# Side-chain replacements in a minibinder for a Streptomyces ANTAR domain protein

The starting design is a 71-residue, four-helix minibinder modelled against an ANTAR domain-containing protein from an unclassified Streptomyces.

Target: MDRSRSTAPARGEAPASPGGAGPARRIGELRREARRLQEALVSHAVVDQATGVIITLGALRPDEGLEVLRSVSRRTGRALADVARLIVEWPSRDRLPDDVGPALRAALEEAGGG

Starting binder: SDEDVDRELKRRYIENLPRLSPSELADNLYIFLLFAENGNEEIAEGFERAFAEASEEEQEEVLRRIEEKLA

In silico complex, binder last:
Amino acid sequence: MDRSRSTAPARGEAPASPGGAGPARRIGELRREARRLQEALVSHAVVDQATGVIITLGALRPDEGLEVLRSVSRRTGRALADVARLIVEWPSRDRLPDDVGPALRAALEEAGGG
Amino acid sequence: SDEDVDRELKRRYIENLPRLSPSELADNLYIFLLFAENGNEEIAEGFERAFAEASEEEQEEVLRRIEEKLA
Repeated sequence: MDRSRSTAPARGEAPASPGGAGPARRIGELRREARRLQEALVSHAVVDQATGVIITLGALRPDEGLEVLRSVSRRTGRALADVARLIVEWPSRDRLPDDVGPALRAALEEAGGG
Repeated sequence: SDEDVDRELKRRYIENLPRLSPSELADNLYIFLLFAENGNEEIAEGFERAFAEASEEEQEEVLRRIEEKLA
């Protein structure tokens, strides 16, 4: 009588990974890599970061993000790098400057991301 | 008003987080960390959820793309 059902219970539900640590472990990895990237940043990377935020805001294609950033620069009269810095600083200040927010919304609408 | 525009943009950011590809998640990682550090829990949690709900292969791709940025 080789019915293994009764003698080897209860192991099949656990994943191969240690006890439910998958998502939490992966988030920890994400945070560690983010800090490495933060430490490696140089000034021209600020445009890339701002572009990433813009792509997310408008659900845009990657090449469209820089076009939006340039539009905001034109609409506000601020240098491209300055606009990028203001967008990157948005989380720290919890608010975009009074001219930048409306210009960004308008530029996103122009790009069709509205 | 300016407050309405700012709130609308934050809402749009959160709504689009689940749509991010691995490349897009990697591109937003600095901003995610900054939101988390400044107590913007809704946005930070949204980003973490988007990453956690991605497949294991996609999660590996995100981490790989971050390493490429470090190189």

Binder helix 1 lies along target T56, L57, W90 and the stretch from D94 to R105. Helix 2 reaches target V53, V88 and P91, and joins helices 3 and 4 in covering the target helix around L30.

All structures and binding effects here are inferred by computation, not observed. Each variant is compared with the parent sequence, meaning the best design so far.

## 1. I31V

For the I31V variant, binding probably persists unchanged. In helix 2, isoleucine packs against target V53, V88 and P91, while the smaller valine reaches only V53. The lost contacts seem to cost little, and the parent sequence stays.

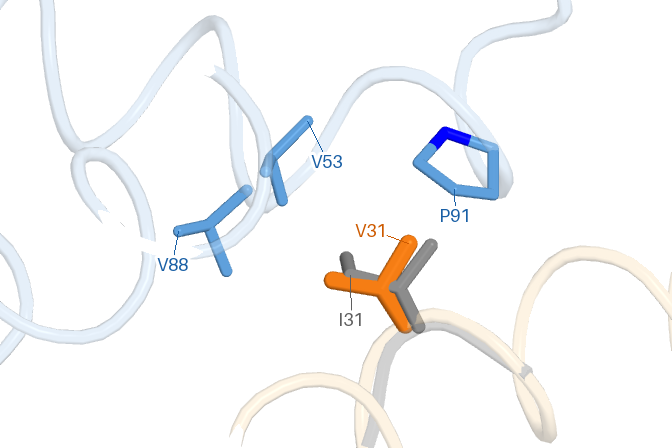
I31V beside target V53, V88 and P91, with the old side chain gray, the new one orange and target residues blue. Here and below, any dashes link polar atoms that lie close in one sampled model; the discussion ignores those that don't recur across predictions.

## 2. F32Y

Predicted binding after F32Y is much improved. The helix 2 phenylalanine rests on target L30 and R31. Tyrosine keeps the L30 contact and hydrogen-bonds to R31, so its hydroxyl plausibly suits a spot where nonpolar surface meets a charged group. This becomes the parent sequence.

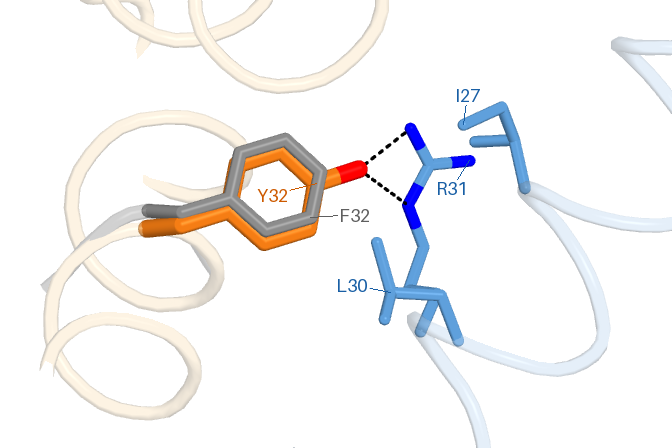
F32Y with target I27, L30 and R31.

## 3. E8D

Our model suggests that E8D does not affect recognition of the target. In this parent sequence, the helix 1 glutamate has no steady partner. Aspartate forms a salt bridge with target R105, and binder R12 gains one with target E109. Perhaps competition from water cancels their benefit. E8 stays.

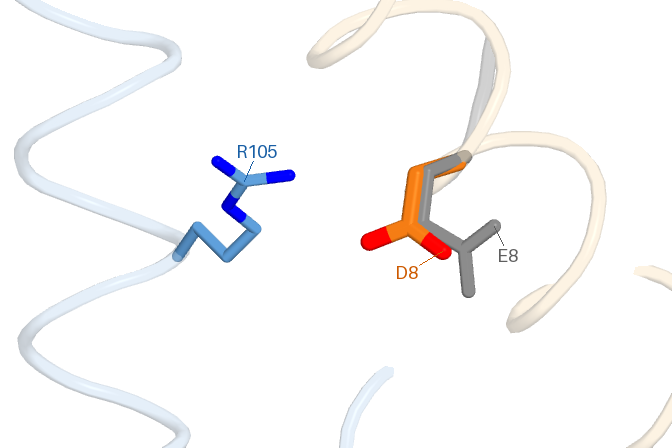
E8D with target R105.

## 4. F35D and N40S

The F35D/N40S variant will presumably bind on par with the parent sequence. F35, in helix 2, packs on target W90 and P91. Aspartate instead makes hydrogen bonds to target Q38 and S92 and a salt bridge to R93, but sits near the negative E89. Loop position 40 only grazes the target with either residue. The binder shifts, and gains and losses may balance. Neither replacement is kept.

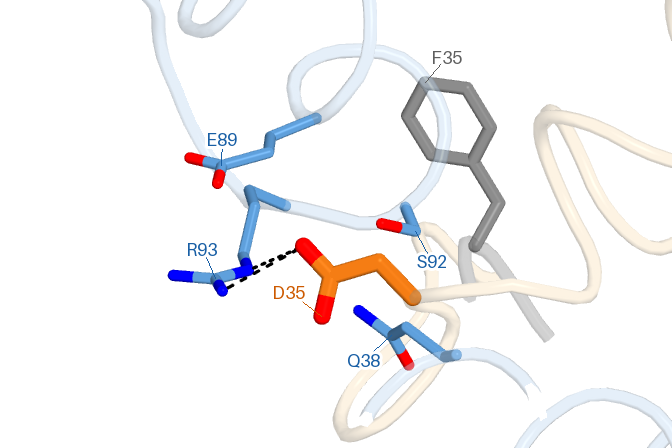
F35D near target Q38, E89, S92 and R93, with the old binder superposed on the new pose.

## 5. D6L

Adding D6L should make binding much weaker. The helix 1 aspartate hydrogen-bonds to target W90 and the backbone of L96, and lies against R95. Leucine's side chain cannot make those bonds, which may be why no reliable bound arrangement emerges. D6 stays.

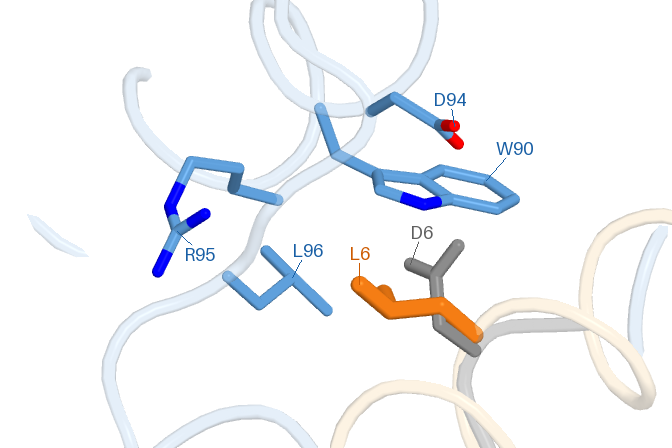
D6L with target W90, D94, R95 and L96.

## 6. A36G and L70F

For the A36G/L70F variant, binding probably improves greatly. Loop residue A36 has no steady contact, and glycine only brushes target S92. In helix 4, L70 packs on target R36 and L37, whereas phenylalanine finds no consistent partner.

The binder repositions: its Y13 gains target W90 and P91, and its I31 gains Q49, while its L29 leaves target L30 and A34. Glycine's flexibility might help, but variant 4 shifts similarly without benefit, so the contacts leave the gain unexplained. Neither replacement can take sole credit, and both enter the parent sequence.

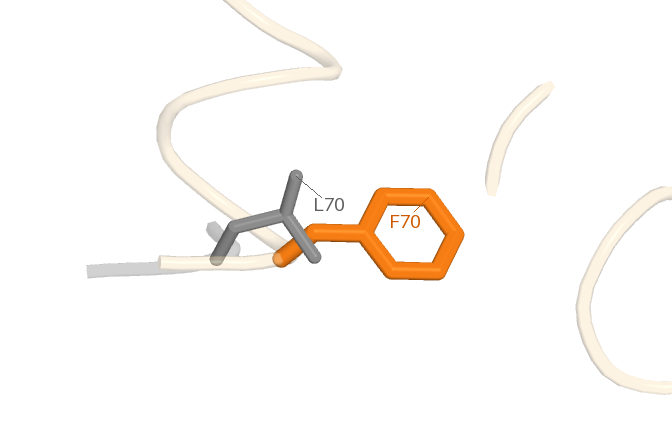
L70F, with the old binder superposed on the new pose and no target residue close enough to draw.

## 7. Y13H

Binding after Y13H is predicted to fall by a wide margin. This helix 1 tyrosine spans target V53, T56, L57, W90 and P91, and histidine loses V53 and W90. A smaller, more polar ring likely covers this mostly hydrophobic patch poorly. Y13 stays.

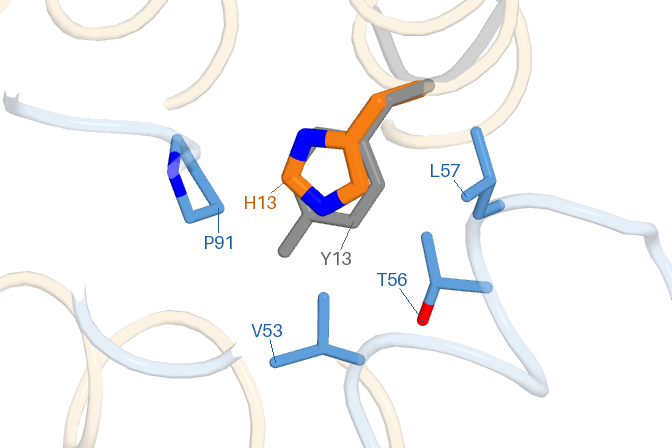
Y13H near target V53, T56, L57 and P91, with the old binder superposed on the new pose.

## 8. I31L and E48D

Our model suggests that I31L with E48D enhances recognition. Leucine keeps isoleucine's contacts with target Q49 and V88 but gives up V53. Position 48, in helix 3, has no steady contact before or after. Leucine's shape or greater helix preference could help, but the contacts show no clear cause and the replacements are not tested separately. Both join the parent sequence.

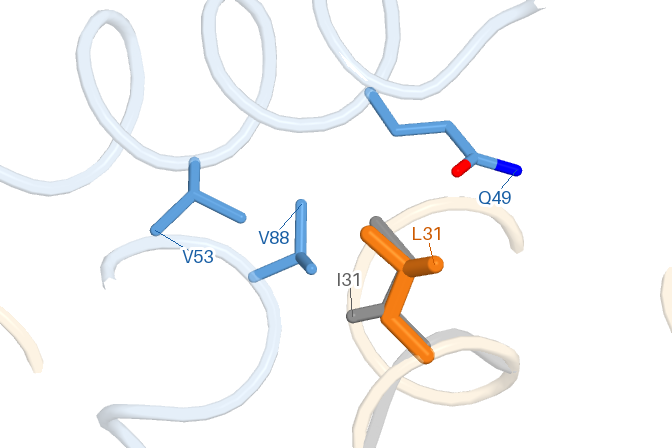
I31L near target Q49, V53 and V88, with the old binder superposed on the new pose.

## 9. E8D and F35D

The E8D/F35D variant will presumably bind far more weakly than the parent sequence. Either acid at position 8 pairs with target R105. F35 now packs on target V88 and E89, and aspartate abandons V88 and puts its charge beside E89, though it bonds to S92 and R93.

E8D is neutral in variant 3, so F35D is the likelier cause. Its tolerance in variant 4 may reflect the ring's different setting in that earlier parent sequence. Both are dropped.

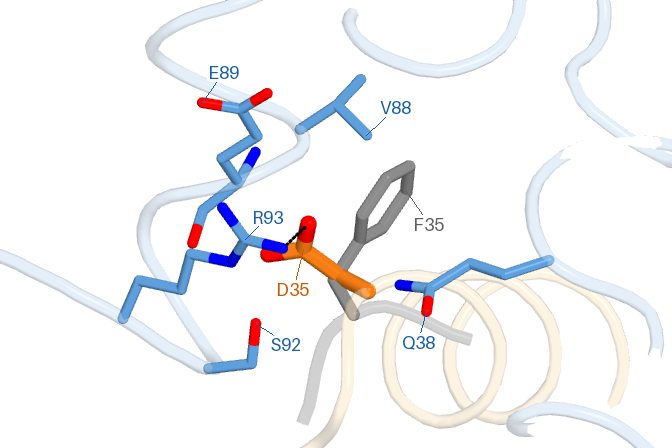
F35D with target Q38, V88, E89, S92 and R93.

## 10. D6L and F35D

Adding D6L and F35D together should weaken binding. L6 touches target L96 but loses aspartate's hydrogen bonds. Binder K10 also trades its hold on target W90 and the D94 backbone for a salt bridge to D94. D35 again leaves target V88 for S92 and R93, close to E89.

Either replacement could hurt, and the contacts do not explain why the drop is milder than in variants 5 and 9. Neither is kept.

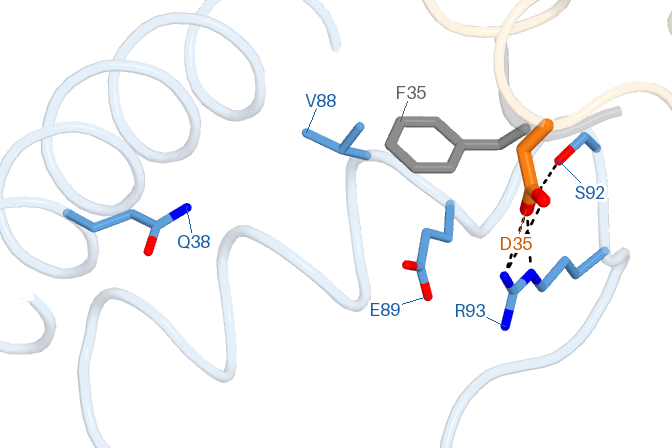
F35D amid target Q38, V88, E89, S92 and R93.

## 11. N40S and E41R

For the N40S/E41R variant, binding probably stays the same. N40 skims target P91 and S92, and serine skims only P91. Position 41, in helix 3, has no steady contact with either charge. Both seem too peripheral to matter, and the parent sequence stands.

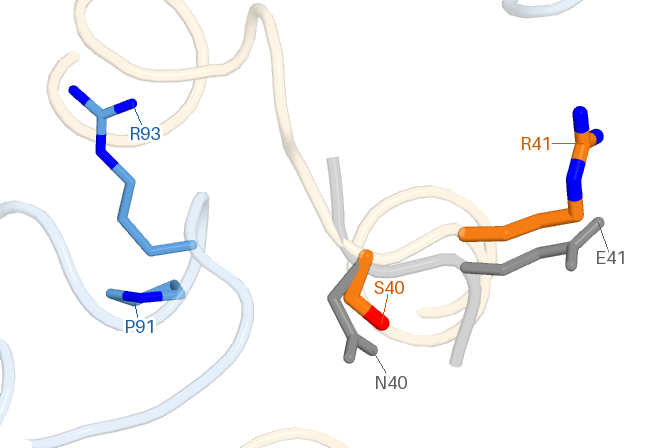
N40S and E41R with target P91 and R93.

## 12. F35D and N40S

Computed binding after F35D and N40S on the current parent sequence is sharply reduced. Position 35 exchanges packing on target V88 and E89 for hydrogen bonds to Q38 and S92, while S40 remains marginal. These bonds apparently cannot replace the ring in its present setting. The same pair is neutral in variant 4, so its effect depends on the parent sequence. It is discarded.

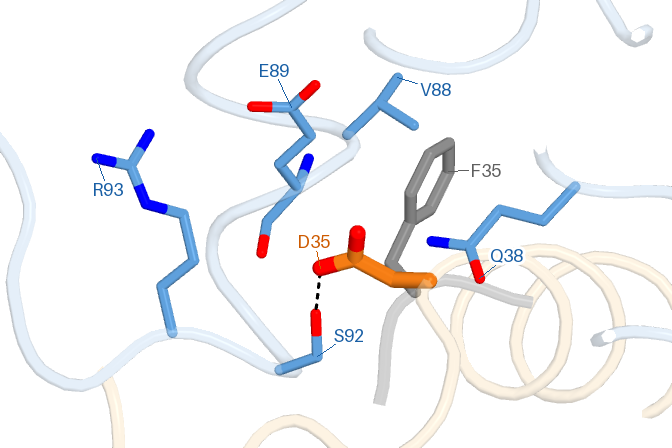
F35D alongside target Q38, V88, E89, S92 and R93.

## 13. L9M and E53L

Our model suggests that L9M with E53L leaves recognition unaffected. In helix 1, methionine touches the same target residues as leucine: L57, W90, G101, L104 and R105. Either hydrophobic chain seems to fill this pocket, although binder V5 loses target G101 and P102. Binder position 53, in helix 3, makes no steady contact either way. Neither replacement is adopted.

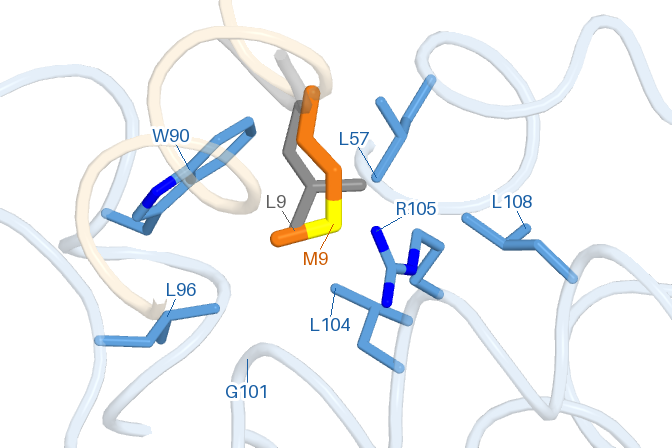
L9M with target L57, W90, L96, G101, L104, R105 and L108.

## 14. E3Y

The E3Y variant will presumably bind about as well as the parent sequence. At the start of helix 1, both residues make only glancing contact with target R95, so the ring likely has little to grip. E3 stays.

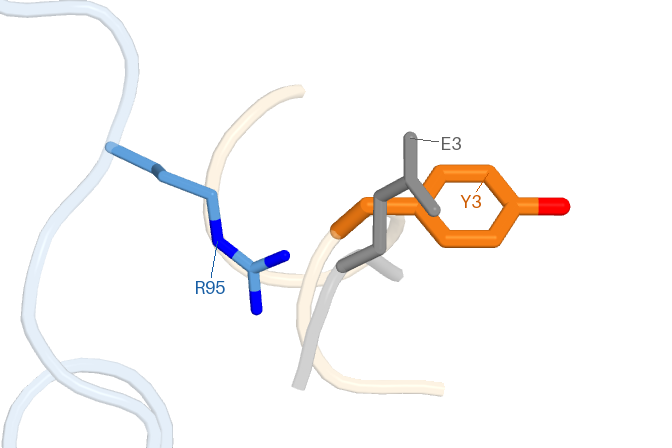
E3Y with target R95.

## 15. K10Q and Y13A

Adding K10Q and Y13A should weaken binding severely. Binder K10 lies on target W90 and hydrogen-bonds to the R93 and D94 backbone, while Y13 covers T56, L57, W90 and P91. The variant has no dependable bound model. Losing the ring fits the Y13H result, but the shorter, uncharged glutamine may contribute too. Both are rejected.

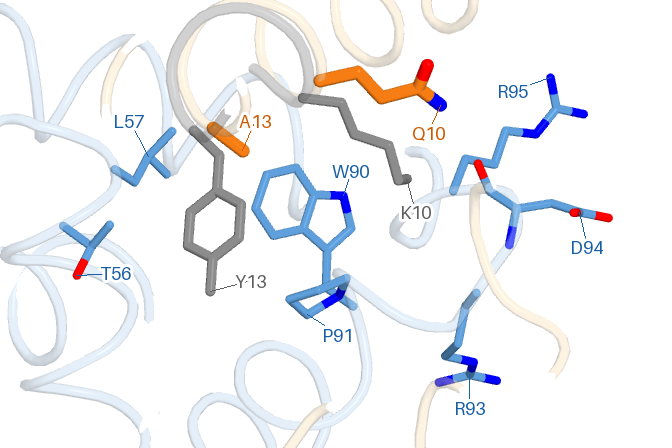
K10Q and Y13A near target T56, L57, W90, P91 and R93 to R95, with the variant superposed on the earlier pose.

## 16. N40S

For N40S alone, binding probably holds steady. Serine loses a faint touch on target S92 and still grazes P91. This points to F35D as the cause of the loss in variant 12. N40 stays.

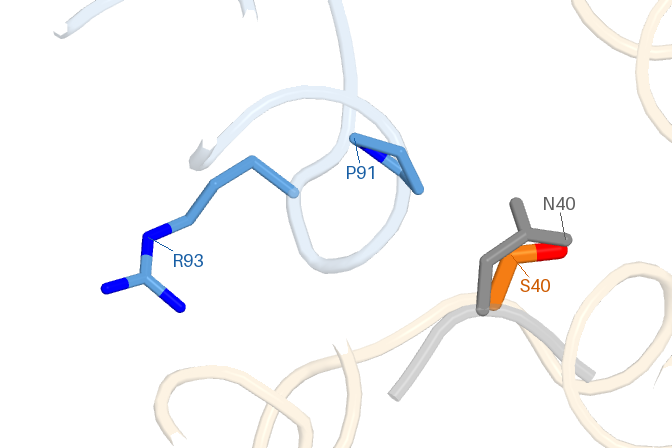
N40S with target P91 and R93.

## 17. L20Y

Binding after L20Y is expected to be much reduced. This loop leucine packs on target T56. Tyrosine keeps that contact and adds a hydrogen bond to the target I55 backbone, so the contacts do not explain the loss. The bulkier ring may fit the loop poorly. L20 stays.

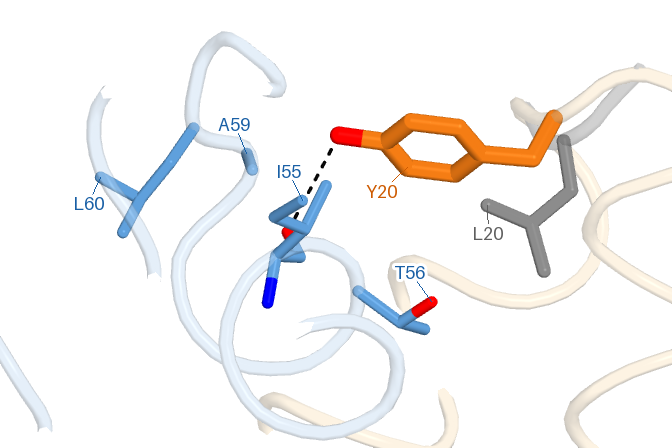
L20Y with target I55, T56, A59 and L60.

## The resulting design

The best design is variant 8, carrying I31L, F32Y, A36G, E48D and L70F.

Final binder: SDEDVDRELKRRYIENLPRLSPSELADNLYLYLLFGENGNEEIAEGFDRAFAEASEEEQEEVLRRIEEKFA

It is predicted to bind far better than the start, with a confidently modelled interface. Here binder Y32 sits against target P91 and S92 and no longer bonds to R31, while F70 rests on target A34.

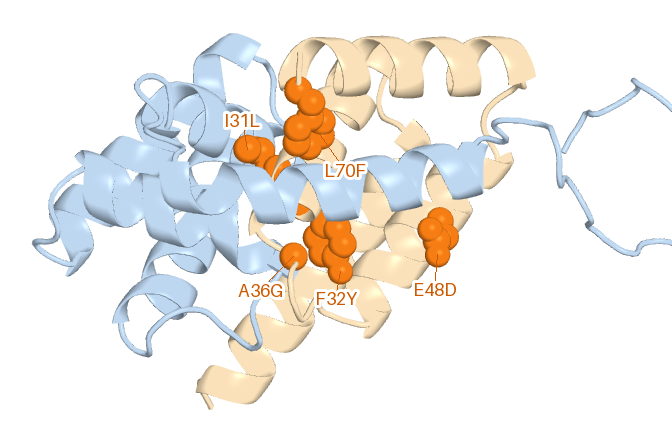
The final complex, with the target pale blue, the binder pale orange and side chains that differ from the start as orange spheres.

## What this target wants

The predictions favor a binder whose first helix anchors around target W90. That means a hydrogen-bonding aspartate at binder position 6, leucine or methionine in the pocket at 9, and a large aromatic such as tyrosine at 13. K10 contributes backbone hydrogen bonds, though it is never tested alone.

In helix 2, they favor an aliphatic residue at 31, tyrosine at 32 and, in the final pose, phenylalanine at 35 against target V88. G36 with F70, and L31 with D48, are supported only as pairs. Binder positions 3, 8, 40, 41 and 53 tolerate the replacements tried, with no predicted gain.

Avoid leucine at 6, a smaller residue at 13, tyrosine at 20 and, in the final pose, aspartate at 35. In these models, extra hydrogen bonds and salt bridges do not reliably compensate for lost hydrophobic packing.